Mutating an antibody Fv against the FAD assembly factor SdhE

The starting design was an antibody Fv directed at SdhE from Rhodospirillales. Every structure and binding effect described here was computed, and none was measured.

Target sequence: MAESLDIRRKRLKLLSHQRGMLETSLLLRAFAERFLPDLNADGLDRYEAVVDALDNDLMDWIVGKTPPPAHIDPGIIEIIKNIRNET

Starting design: VH: QVQLVESGPEMRKPGESLKISCKTSGYNLKDFYSAWVRQLPGKGLQWMGIIYAGDGDTRYHPSVQGHVTMSTDSSLTTAYLQWSSLKASDTGIYYCARGLPPGFIIQPYESWGQGTLVTVSS VL: DIQLTQSPDSLAVSLGERATINCKSSQSLLSSSNGRNRLAWYQHKSGQPPKLLFFWASSRASGVSDRFSGSGSGTDFTLTIDNLQAEDVALYYCQHAGARFTNFGQGTKLEIK

Predicted complex (target, then binder):
Amino acid sequence: MAESLDIRRKRLKLLSHQRGMLETSLLLRAFAERFLPDLNADGLDRYEAVVDALDNDLMDWIVGKTPPPAHIDPGIIEIIKNIRNET
Amino acid sequence: QVQLVESGPEMRKPGESLKISCKTSGYNLKDFYSAWVRQLPGKGLQWMGIIYAGDGDTRYHPSVQGHVTMSTDSSLTTAYLQWSSLKASDTGIYYCARGLPPGFIIQPYESWGQGTLVTVSS
Amino acid sequence: DIQLTQSPDSLAVSLGERATINCKSSQSLLSSSNGRNRLAWYQHKSGQPPKLLFFWASSRASGVSDRFSGSGSGTDFTLTIDNLQAEDVALYYCQHAGARFTNFGQGTKLEIK
């Protein structure tokens, strides 16, 4: 493990903001601000897989057009859906 | 909306088996931990354990390990708590609750079932 | 394992006054990972399921009146209810809301004086 959890959280927060699509950027920014401090190493692994996804795929999962594939944690997607429904 | 609806009250004798249920809606059991919490007469809330249907991760409080079994149905809409042999000391109210997904440092329980009264007497 | 001791076991407080409930942990609940405390508070009224009041010691759950506040860090935590209302009569529990295992305090019964 070469990266501390604190550094990893900062990197993932930055990556959450730097999306090509406005809606995914707003949703992942909101998730990161609310929940990144609450994730352990396993939780950060699960979130990083979401951050690595293409914007179109991510939106399809969030709107319910397609289910997330096996490597994407459906619990994190559900939390992001809830964030979207709040706004 | 998230709902957890537990099965109705149960009366049993010591040594009998019992399976109580917690039917969920508004979310899928594979996405979140499910917890069981009981309140025995004259006692406070007691955590019994958690189950995550996504990978089968199940953890029991030592006081109930080997005495109860937590499980879910194949459709992932119902969580179960089961005894193979009830004791009189199992009399109490049993709550199911929804936690967070795996990977969170904290696991508070925001959504709860209404509770199942289990009475075990001769 | 972590044990939680609440004080007092019961208290009676006049309407409109302040109720204070303490929770002491046998070990620090402060997470070095994020600097927050793994403590939650619940209200439990007869005939109803428990209701989450606070998590991370001081983060208010949805639908919880601003008359309630949570504070403390490390091993010592406090739930405060200002301007006590009749509807606040309940049992109150602190919880070490750990990911692997959790415990509740023994509970504090709050009554109107």
């Amino acid at each position: 493990m070469a990266e501390s959890l604190d550094i990893r959280r900062k990197r993932l927060k930055l990556l959450s903001h730097q999306r090509g699509m406005l809606e995914t950027s707003l949703l992942l920014r909101a998730f990161a601000e609310r929940f990144l401090p609450d994730l352990n190493a396993d939780g950060l692994d699960r979130y990083e897989a979401v951050v690595d996804a293409l914007d179109n795929d991510l939106m399809d999962w969030i709107v319910g057009k397609t289910p997330p594939p096996a490597h994407i944690d459906p619990g994190i997607i559900e939390i992001i859906k809830n964030i979207r429904n709040e706004t | 909306q998230v709902q957890l609806v537990e099965s109705g009250p149960e009366m049993r004798k010591p040594g009998e088996s019992l399976k109580i249920s917690c039917k969920t809606s508004g979310y899928n059991l594979k996405d979140f931990y499910s917890a069981w919490v009981r309140q025995l007469p004259g006692k406070g809330l007691q955590w019994m354990g958690i189950i995550y249907a996504g990978d089968g991760d199940t953890r029991y409080h030592p006081s109930v390990q080997g005495h109860v079994t937590m499980s879910t149905d194949s459709s992932l809409t119902t969580a179960y708590l089961q005894w193979s042999s009830l004791k009189a000391s199992d009399t109490g109210i049993y709550y199911c609750a929804r936690g967070l997904p795996p990977g969170f440092i904290i696991q508070p329980y925001e959504s709860w079932g209404q509770g199942t009264l289990v009475t075990v007497s001769s | 394992d972590i044990q939680l001791t609440q004080s007092p076991d019961s208290l009676a407080v006049s309407l409109g006054e302040r109720a204070t409930i303490n929770c002491k942990s046998s070990q620090s609940l402060l997470s070095s990972s994020n600097g927050r405390n793994r403590l939650a508070w619940y209200q439990h009224k007869s005939g109803q399921p428990p209701k989450l009041l606070f998590f991370w010691a001081s983060s208010r759950a949805s639908g919880v009146s601003d008359r309630f506040s949570g504070s403390g860090s490390g091993t010592d935590f406090t739930l405060t209810i200002d301007n006590l209302q009749a509807e606040d009569v309940a049992l109150y529990y602190c919880q070490h809301a750990g990911a692997r295992f959790t415990n509740f305090g023994q509970g504090t019964k709050l009554e109107i004086k």

Numbering runs sequentially along each chain. Antibody residues are marked HC (heavy chain) or LC (light chain), and unmarked residues belong to the target.

The Fv sat on a largely helical surface, with CDR-H3 in the middle. HC Phe104 lay among Phe35, Asp38, Leu39 and Ile79, while HC Gly103 and HC Ile105 formed backbone-to-backbone hydrogen bonds with Asn40 and Asp38, respectively. On one side, CDR-H1 met Pro74 and Glu78. On the other, the light chain reached Arg9, Pro37 and Asp38.

1. HC G26D, G103S and F104Y together greatly reduced predicted binding. No reliable bound arrangement emerged. HC Gly26 had only grazed Glu78, but the other positions were central. An acid near Glu78, a side chain beside the Asn40 backbone bond or a hydroxyl in a mostly nonpolar site could each have been responsible. The starting design was kept.

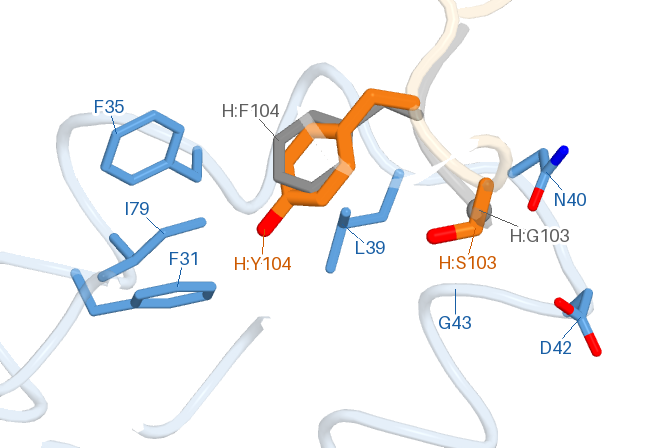
HC F104Y and G103S near target Phe35, Leu39, Asn40 and Ile79, with old side chains gray, new ones orange and target residues blue. Dashes in these pictures mark polar contacts in a single prediction; the text goes by what most predictions agree on, which may be fewer bonds.

2. HC F104V was expected to hurt severely and was dropped. The complex could no longer be modelled with confidence. Valine is hydrophobic but short and branched, so it probably could not fill the space the ring had occupied among Phe35, Asp38, Leu39 and Ile79.

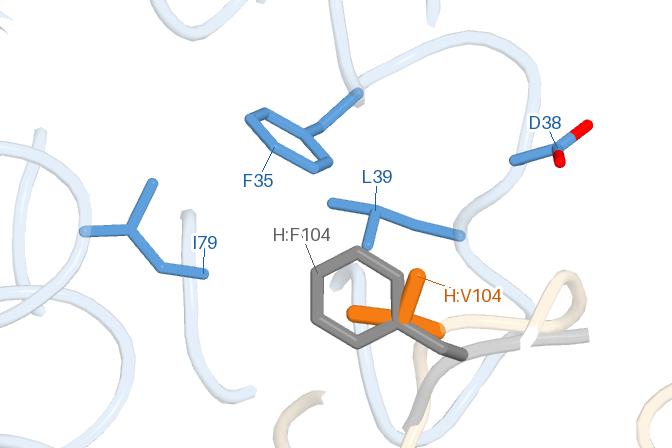
HC F104V with target Phe35, Asp38, Leu39 and Ile79.

3. With HC I105D, predicted binding improved. Aspartate kept the backbone bond to Asp38 and the contact with Asn40, but gave up isoleucine's packing against Asp38 and Leu39. Elsewhere, HC Asp31 met Glu78, HC Phe32 met Ile79, and LC Arg36 bonded to the Pro37 backbone. An acid beside Asp38 is not an obvious advantage, so the gain may have come from these shifts. This became the best design so far.

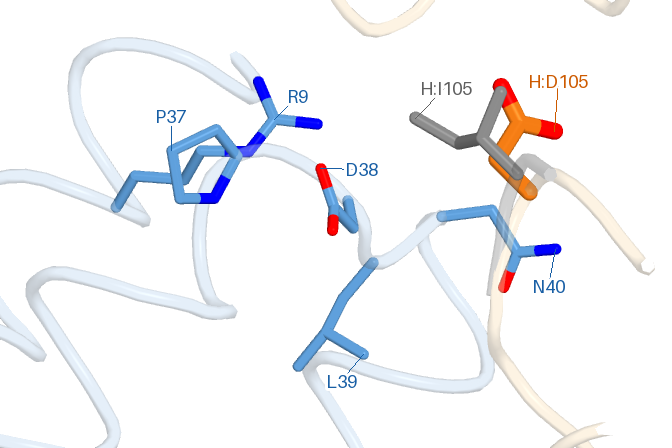
HC I105D with target Asp38, Leu39 and Asn40.

4. HC L100Y sharply reduced predicted binding and was discarded. This CDR-H3 leucine had made no lasting target contact, yet tyrosine left the Fv without a dependable placement. The contacts did not explain this, though the larger ring may have disturbed the loop.

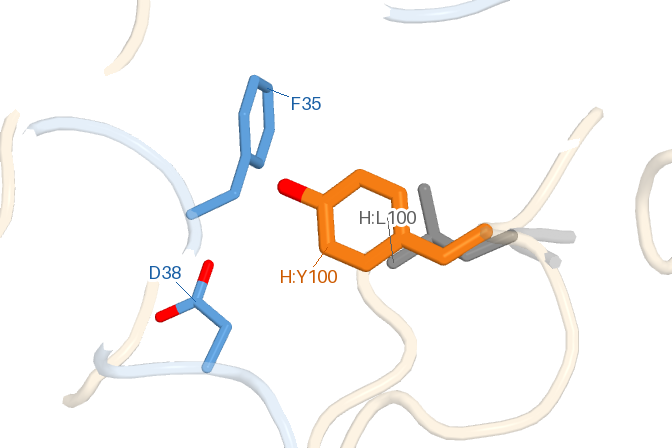
HC L100Y near target Phe35 and Asp38.

5. LC W56L was expected to hurt. The CDR-L2 tryptophan had rested against Asp38 and hydrogen-bonded to it, whereas leucine, which has no side-chain donor, only brushed Pro37 and Asp38. New CDR-H3 contacts with Asp38 apparently did not compensate, and tryptophan stayed.

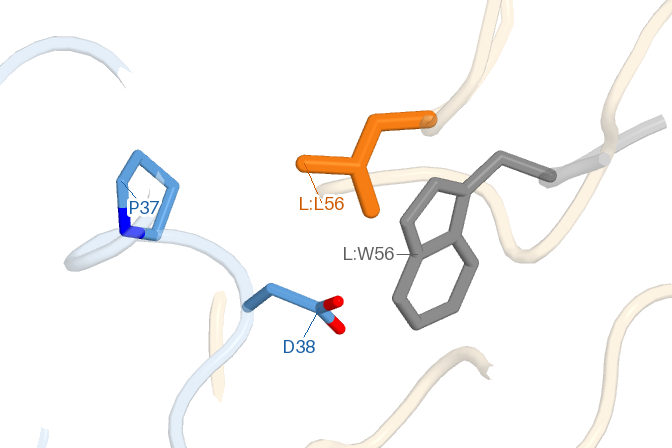
LC W56L with target Pro37 and Asp38.

6. Pairing HC F32L with G103T left predicted binding far weaker. No convincing complex was obtained. HC Phe32 had lain against Glu78 and Ile79, and HC Gly103 had bonded to Asn40. A branched side chain may have crowded that backbone pairing, but the lost ring could also have mattered. Neither mutation was kept.

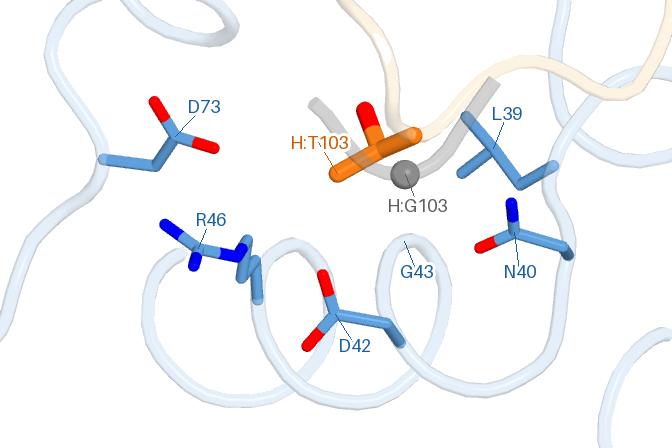
HC G103T near target Leu39, Asn40, Gly43 and Arg46.

7. For LC A99L, predicted binding was reduced. Like alanine, leucine at this CDR-L3 position scarcely reached Asn40, so the added bulk brought no new packing. HC Phe32 also lost contact with Ile79, for no evident reason. Alanine was retained.

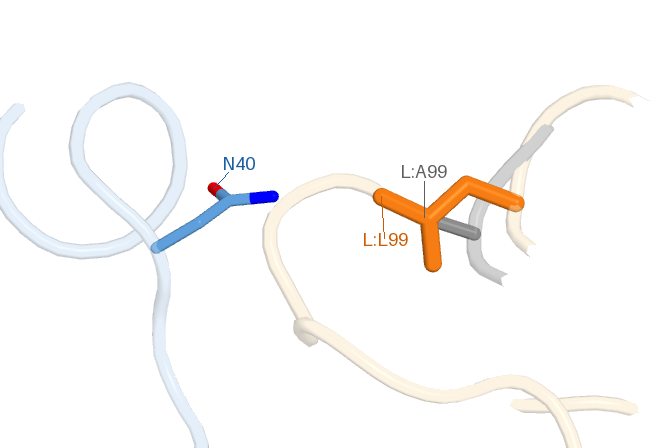
LC A99L near target Asn40.

8. HC N28T was expected to help. Asparagine had made no consistent contact, but threonine hydrogen-bonded to Glu78 through both its backbone and its side chain. A short hydroxyl side chain next to a backbone amide is well suited to holding a carboxylate. HC Asp31 also shifted its packing from Glu78 to Gly75. The variant became the best design so far.

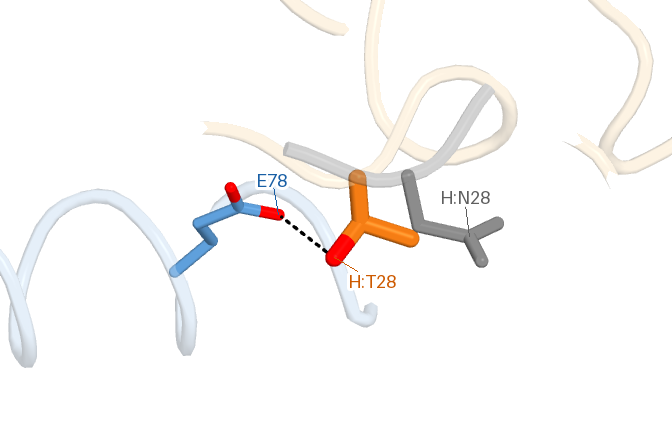
HC N28T with target Glu78.

9. The combination of HC Y27G, G103R and F104L lowered predicted binding drastically and was rejected. Its position on the target was uncertain. HC Tyr27 had been marginal to Glu78, although it may have supported CDR-H1. The variant also put a long, charged side chain at the Asn40 backbone pairing and removed the central aromatic ring, so no single cause could be assigned.

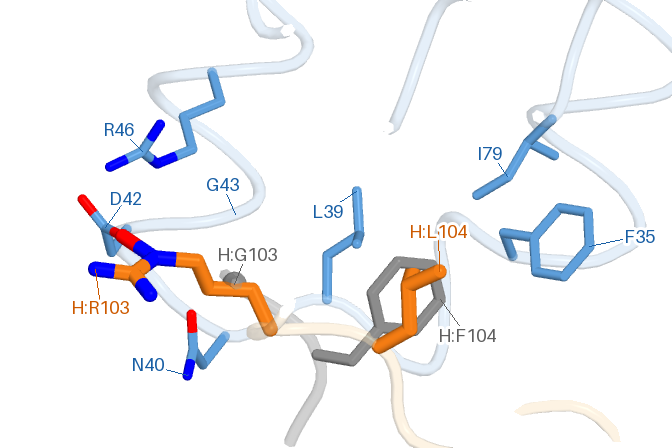
HC G103R and F104L near target Phe35, Leu39, Asn40, Arg46 and Ile79.

10. LC N34Q was expected to hurt badly. The CDR-L1 asparagine had hydrogen-bonded to the Pro37 backbone, and with glutamine no trustworthy complex formed. Both residues carry an amide, so the extra methylene probably spoiled a close geometric fit. Asparagine stayed.

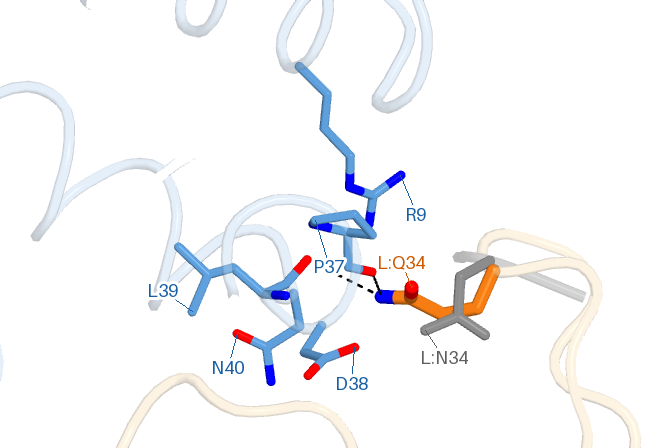
LC N34Q near target Arg9, Pro37 and Asp38.

11. HC Y52V with LC S33V reduced predicted binding and was set aside. The heavy-chain mutation removed a faint contact with Asp73. LC Val33 kept the backbone bond to Arg9 and added packing against Asn40. Although HC Lys30 reached Pro74 and LC Asn34 bonded to Asp38, HC Thr28 lost its bonds to Glu78, which may have outweighed those gains.

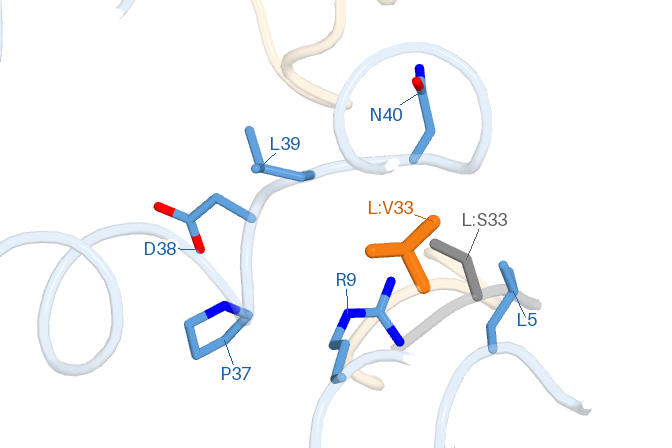
LC S33V with target Arg9 and Asn40 among its neighbors.

12. HC D31Y, G54R and P108R together improved predicted binding. HC Tyr31 lay against Pro74 and Glu78, removing an acid that had been close to Glu78. HC Arg54 only skimmed Pro74. Where proline had made no stable contact, HC Arg108 formed a salt bridge with Asp38, leaned on Phe35 and bonded to the Arg34 backbone. HC Arg98 also reached Asn82, while LC Arg36 lost its salt bridge to Asp38. A better charge match to this acidic surface was a plausible reason, though no mutation was tested alone. All three were carried forward.

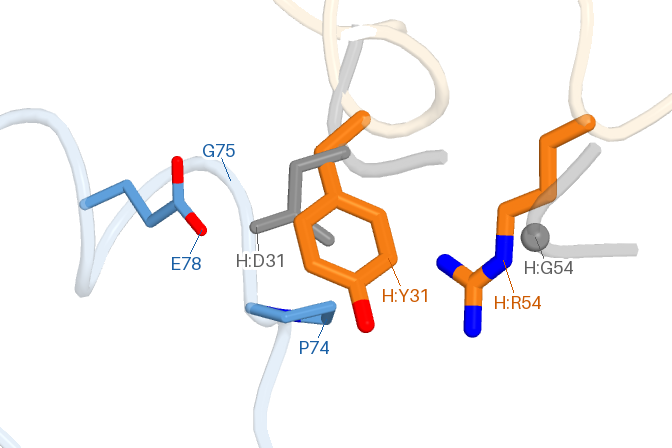
HC D31Y and G54R with target Pro74, Gly75 and Glu78.

13. After LC R100D, predicted binding was essentially unchanged. Neither residue at this CDR-L3 position engaged the target, which probably explained why a charge reversal mattered so little. The best design so far kept arginine.

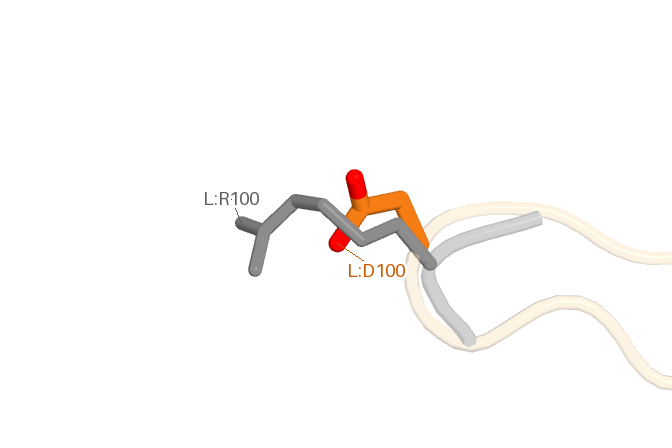
LC R100D, with no target residue close enough to be drawn.

14. HC F32S, HC R98I and LC R36S were jointly expected to hurt. The original residues had provided, in that order, packing against Gly75, Glu78 and Ile79, a hydrogen bond to Asn82, and contact with Pro37. None of the shorter replacements held on to the target. The bonds from HC Thr28 to Glu78 also disappeared, and the variant was dropped.

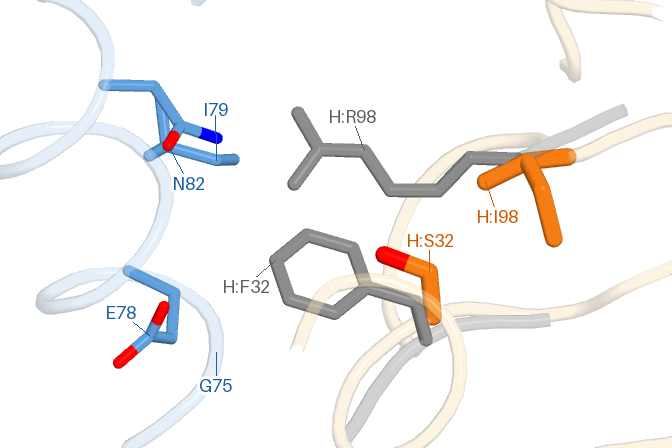
HC F32S and R98I near target Gly75, Glu78, Ile79 and Asn82.

15. Predicted binding improved with HC F32Y and D105I. HC Tyr32 kept a ring against Glu78 and hydrogen-bonded to Asn82, as HC Arg98 lost its own bond there. The restored HC Ile105 again covered Asp38, Leu39 and Asn40, and LC Arg36 regained its salt bridge. HC Thr28 lost its side-chain bond to Glu78. Since aspartate had been favored in variant 3, either the preference at HC 105 depended on its surroundings or tyrosine supplied the gain. This became the best design so far.

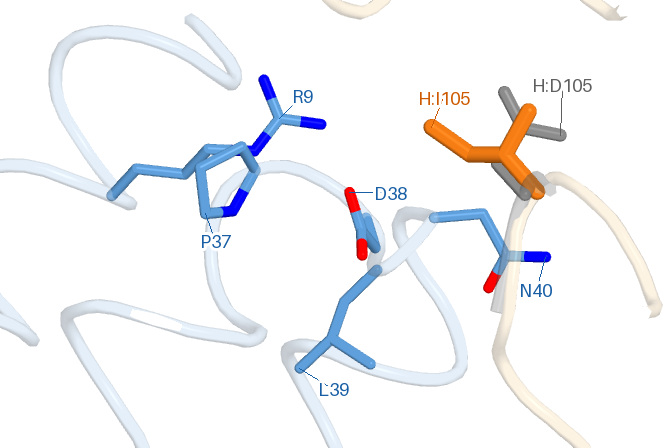
HC D105I with target Asp38, Leu39 and Asn40.

16. HC I105S reduced predicted binding. Serine preserved the backbone pairing and added a hydrogen bond to the Asp38 backbone, and HC Thr28 recovered its side-chain bond to Glu78. However, isoleucine's packing and the LC Arg36 salt bridge were lost. In this setting they seemed worth more than the added hydrogen bonds, and isoleucine stayed.

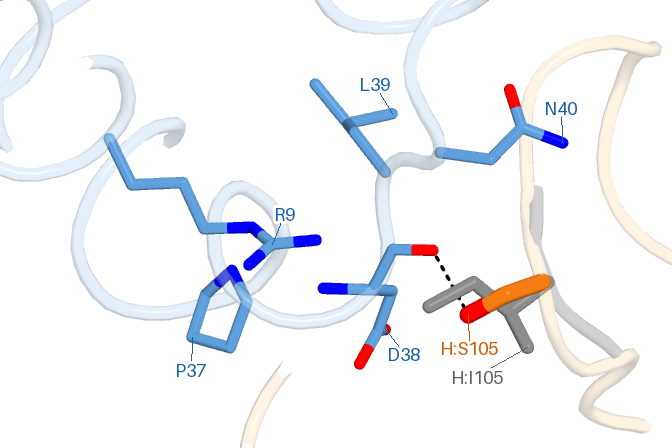
HC I105S with target Asp38, Leu39 and Asn40.

17. HC R54F, G103S and F104L were expected to hurt greatly and were not adopted. HC Phe54 lost the contact that arginine by then made with Pro74. HC Leu104 touched the same residues as phenylalanine had, but HC Ser103 lacked the backbone bond to Asn40 and only grazed its surroundings. The LC Arg36 salt bridge also went. Disrupted backbone pairing was a plausible cause, though it was not isolated.

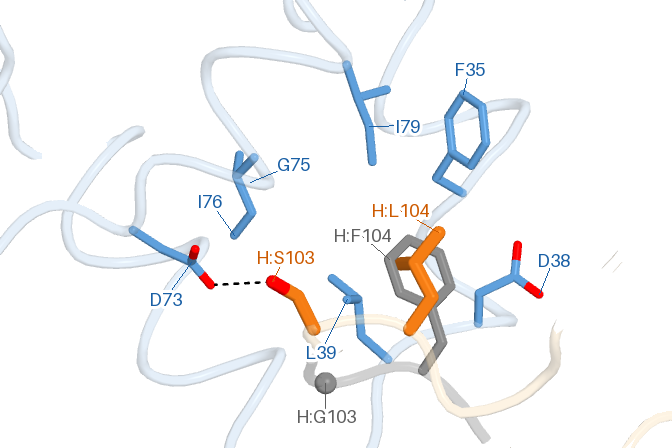
HC F104L and G103S with target Phe35, Asp38, Leu39, Asp73 and Ile79.

18. With HC Y32D, R54K and R98S, predicted binding fell. HC Asp32 lost tyrosine's contacts with Glu78 and Asn82 and brought negative charge toward an acidic patch. HC Lys54 met Pro74 more loosely than arginine had, and HC Ser98 gave up a marginal contact with Asn82. None was kept.

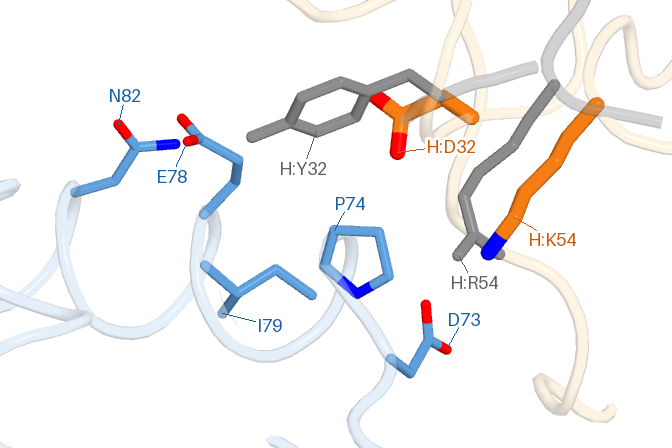
HC Y32D and R54K near target Pro74, Glu78 and Asn82.

Variant 15 was the best design overall, with a confidently modelled interface and far better predicted binding than the start. It carried HC N28T, D31Y, F32Y, G54R and P108R, with HC Ile105 restored and the light chain unaltered.

Final design: VH: QVQLVESGPEMRKPGESLKISCKTSGYTLKYYYSAWVRQLPGKGLQWMGIIYARDGDTRYHPSVQGHVTMSTDSSLTTAYLQWSSLKASDTGIYYCARGLPPGFIIQRYESWGQGTLVTVSS VL: DIQLTQSPDSLAVSLGERATINCKSSQSLLSSSNGRNRLAWYQHKSGQPPKLLFFWASSRASGVSDRFSGSGSGTDFTLTIDNLQAEDVALYYCQHAGARFTNFGQGTKLEIK

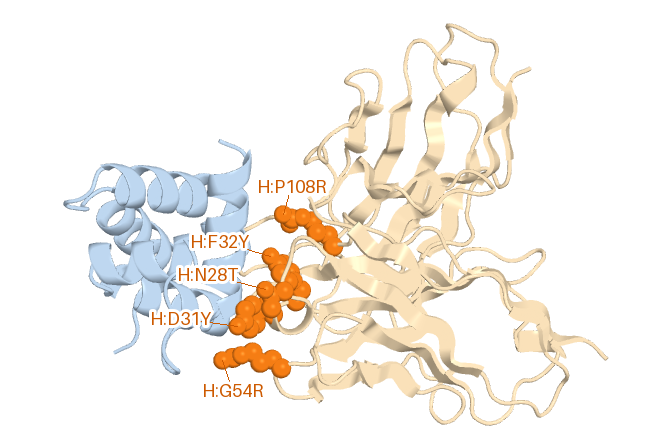
The final complex, with the target pale blue, the binder pale orange and side chains that differ from the start shown as orange spheres.

The predictions favored a CDR-H3 that paired its backbone with Asp38 and Asn40 and placed HC Phe104 among Phe35, Leu39 and Ile79. Glycine was the safest choice at HC 103, since every variant replacing it fared far worse, although always alongside other mutations. At HC 105, isoleucine beat serine, while its merit against aspartate remained unsettled.

Around Asp38, the predictions favored positive charges and hydrogen-bond donors, supplied by HC Arg108, LC Arg36 and LC Trp56. LC Asn34 suited the Pro37 backbone, and LC Ser33 held Arg9. Along Pro74, Glu78 and Asn82, the preferred set was tyrosines at HC 31 and 32 with arginine at HC 54. Threonine helped at HC 28, though its side-chain bond to Glu78 did not persist.

The predictions argued against acids near Glu78, small residues in place of the interface aromatics, and extra bulk at HC 100, HC 103, LC 34 or LC 99.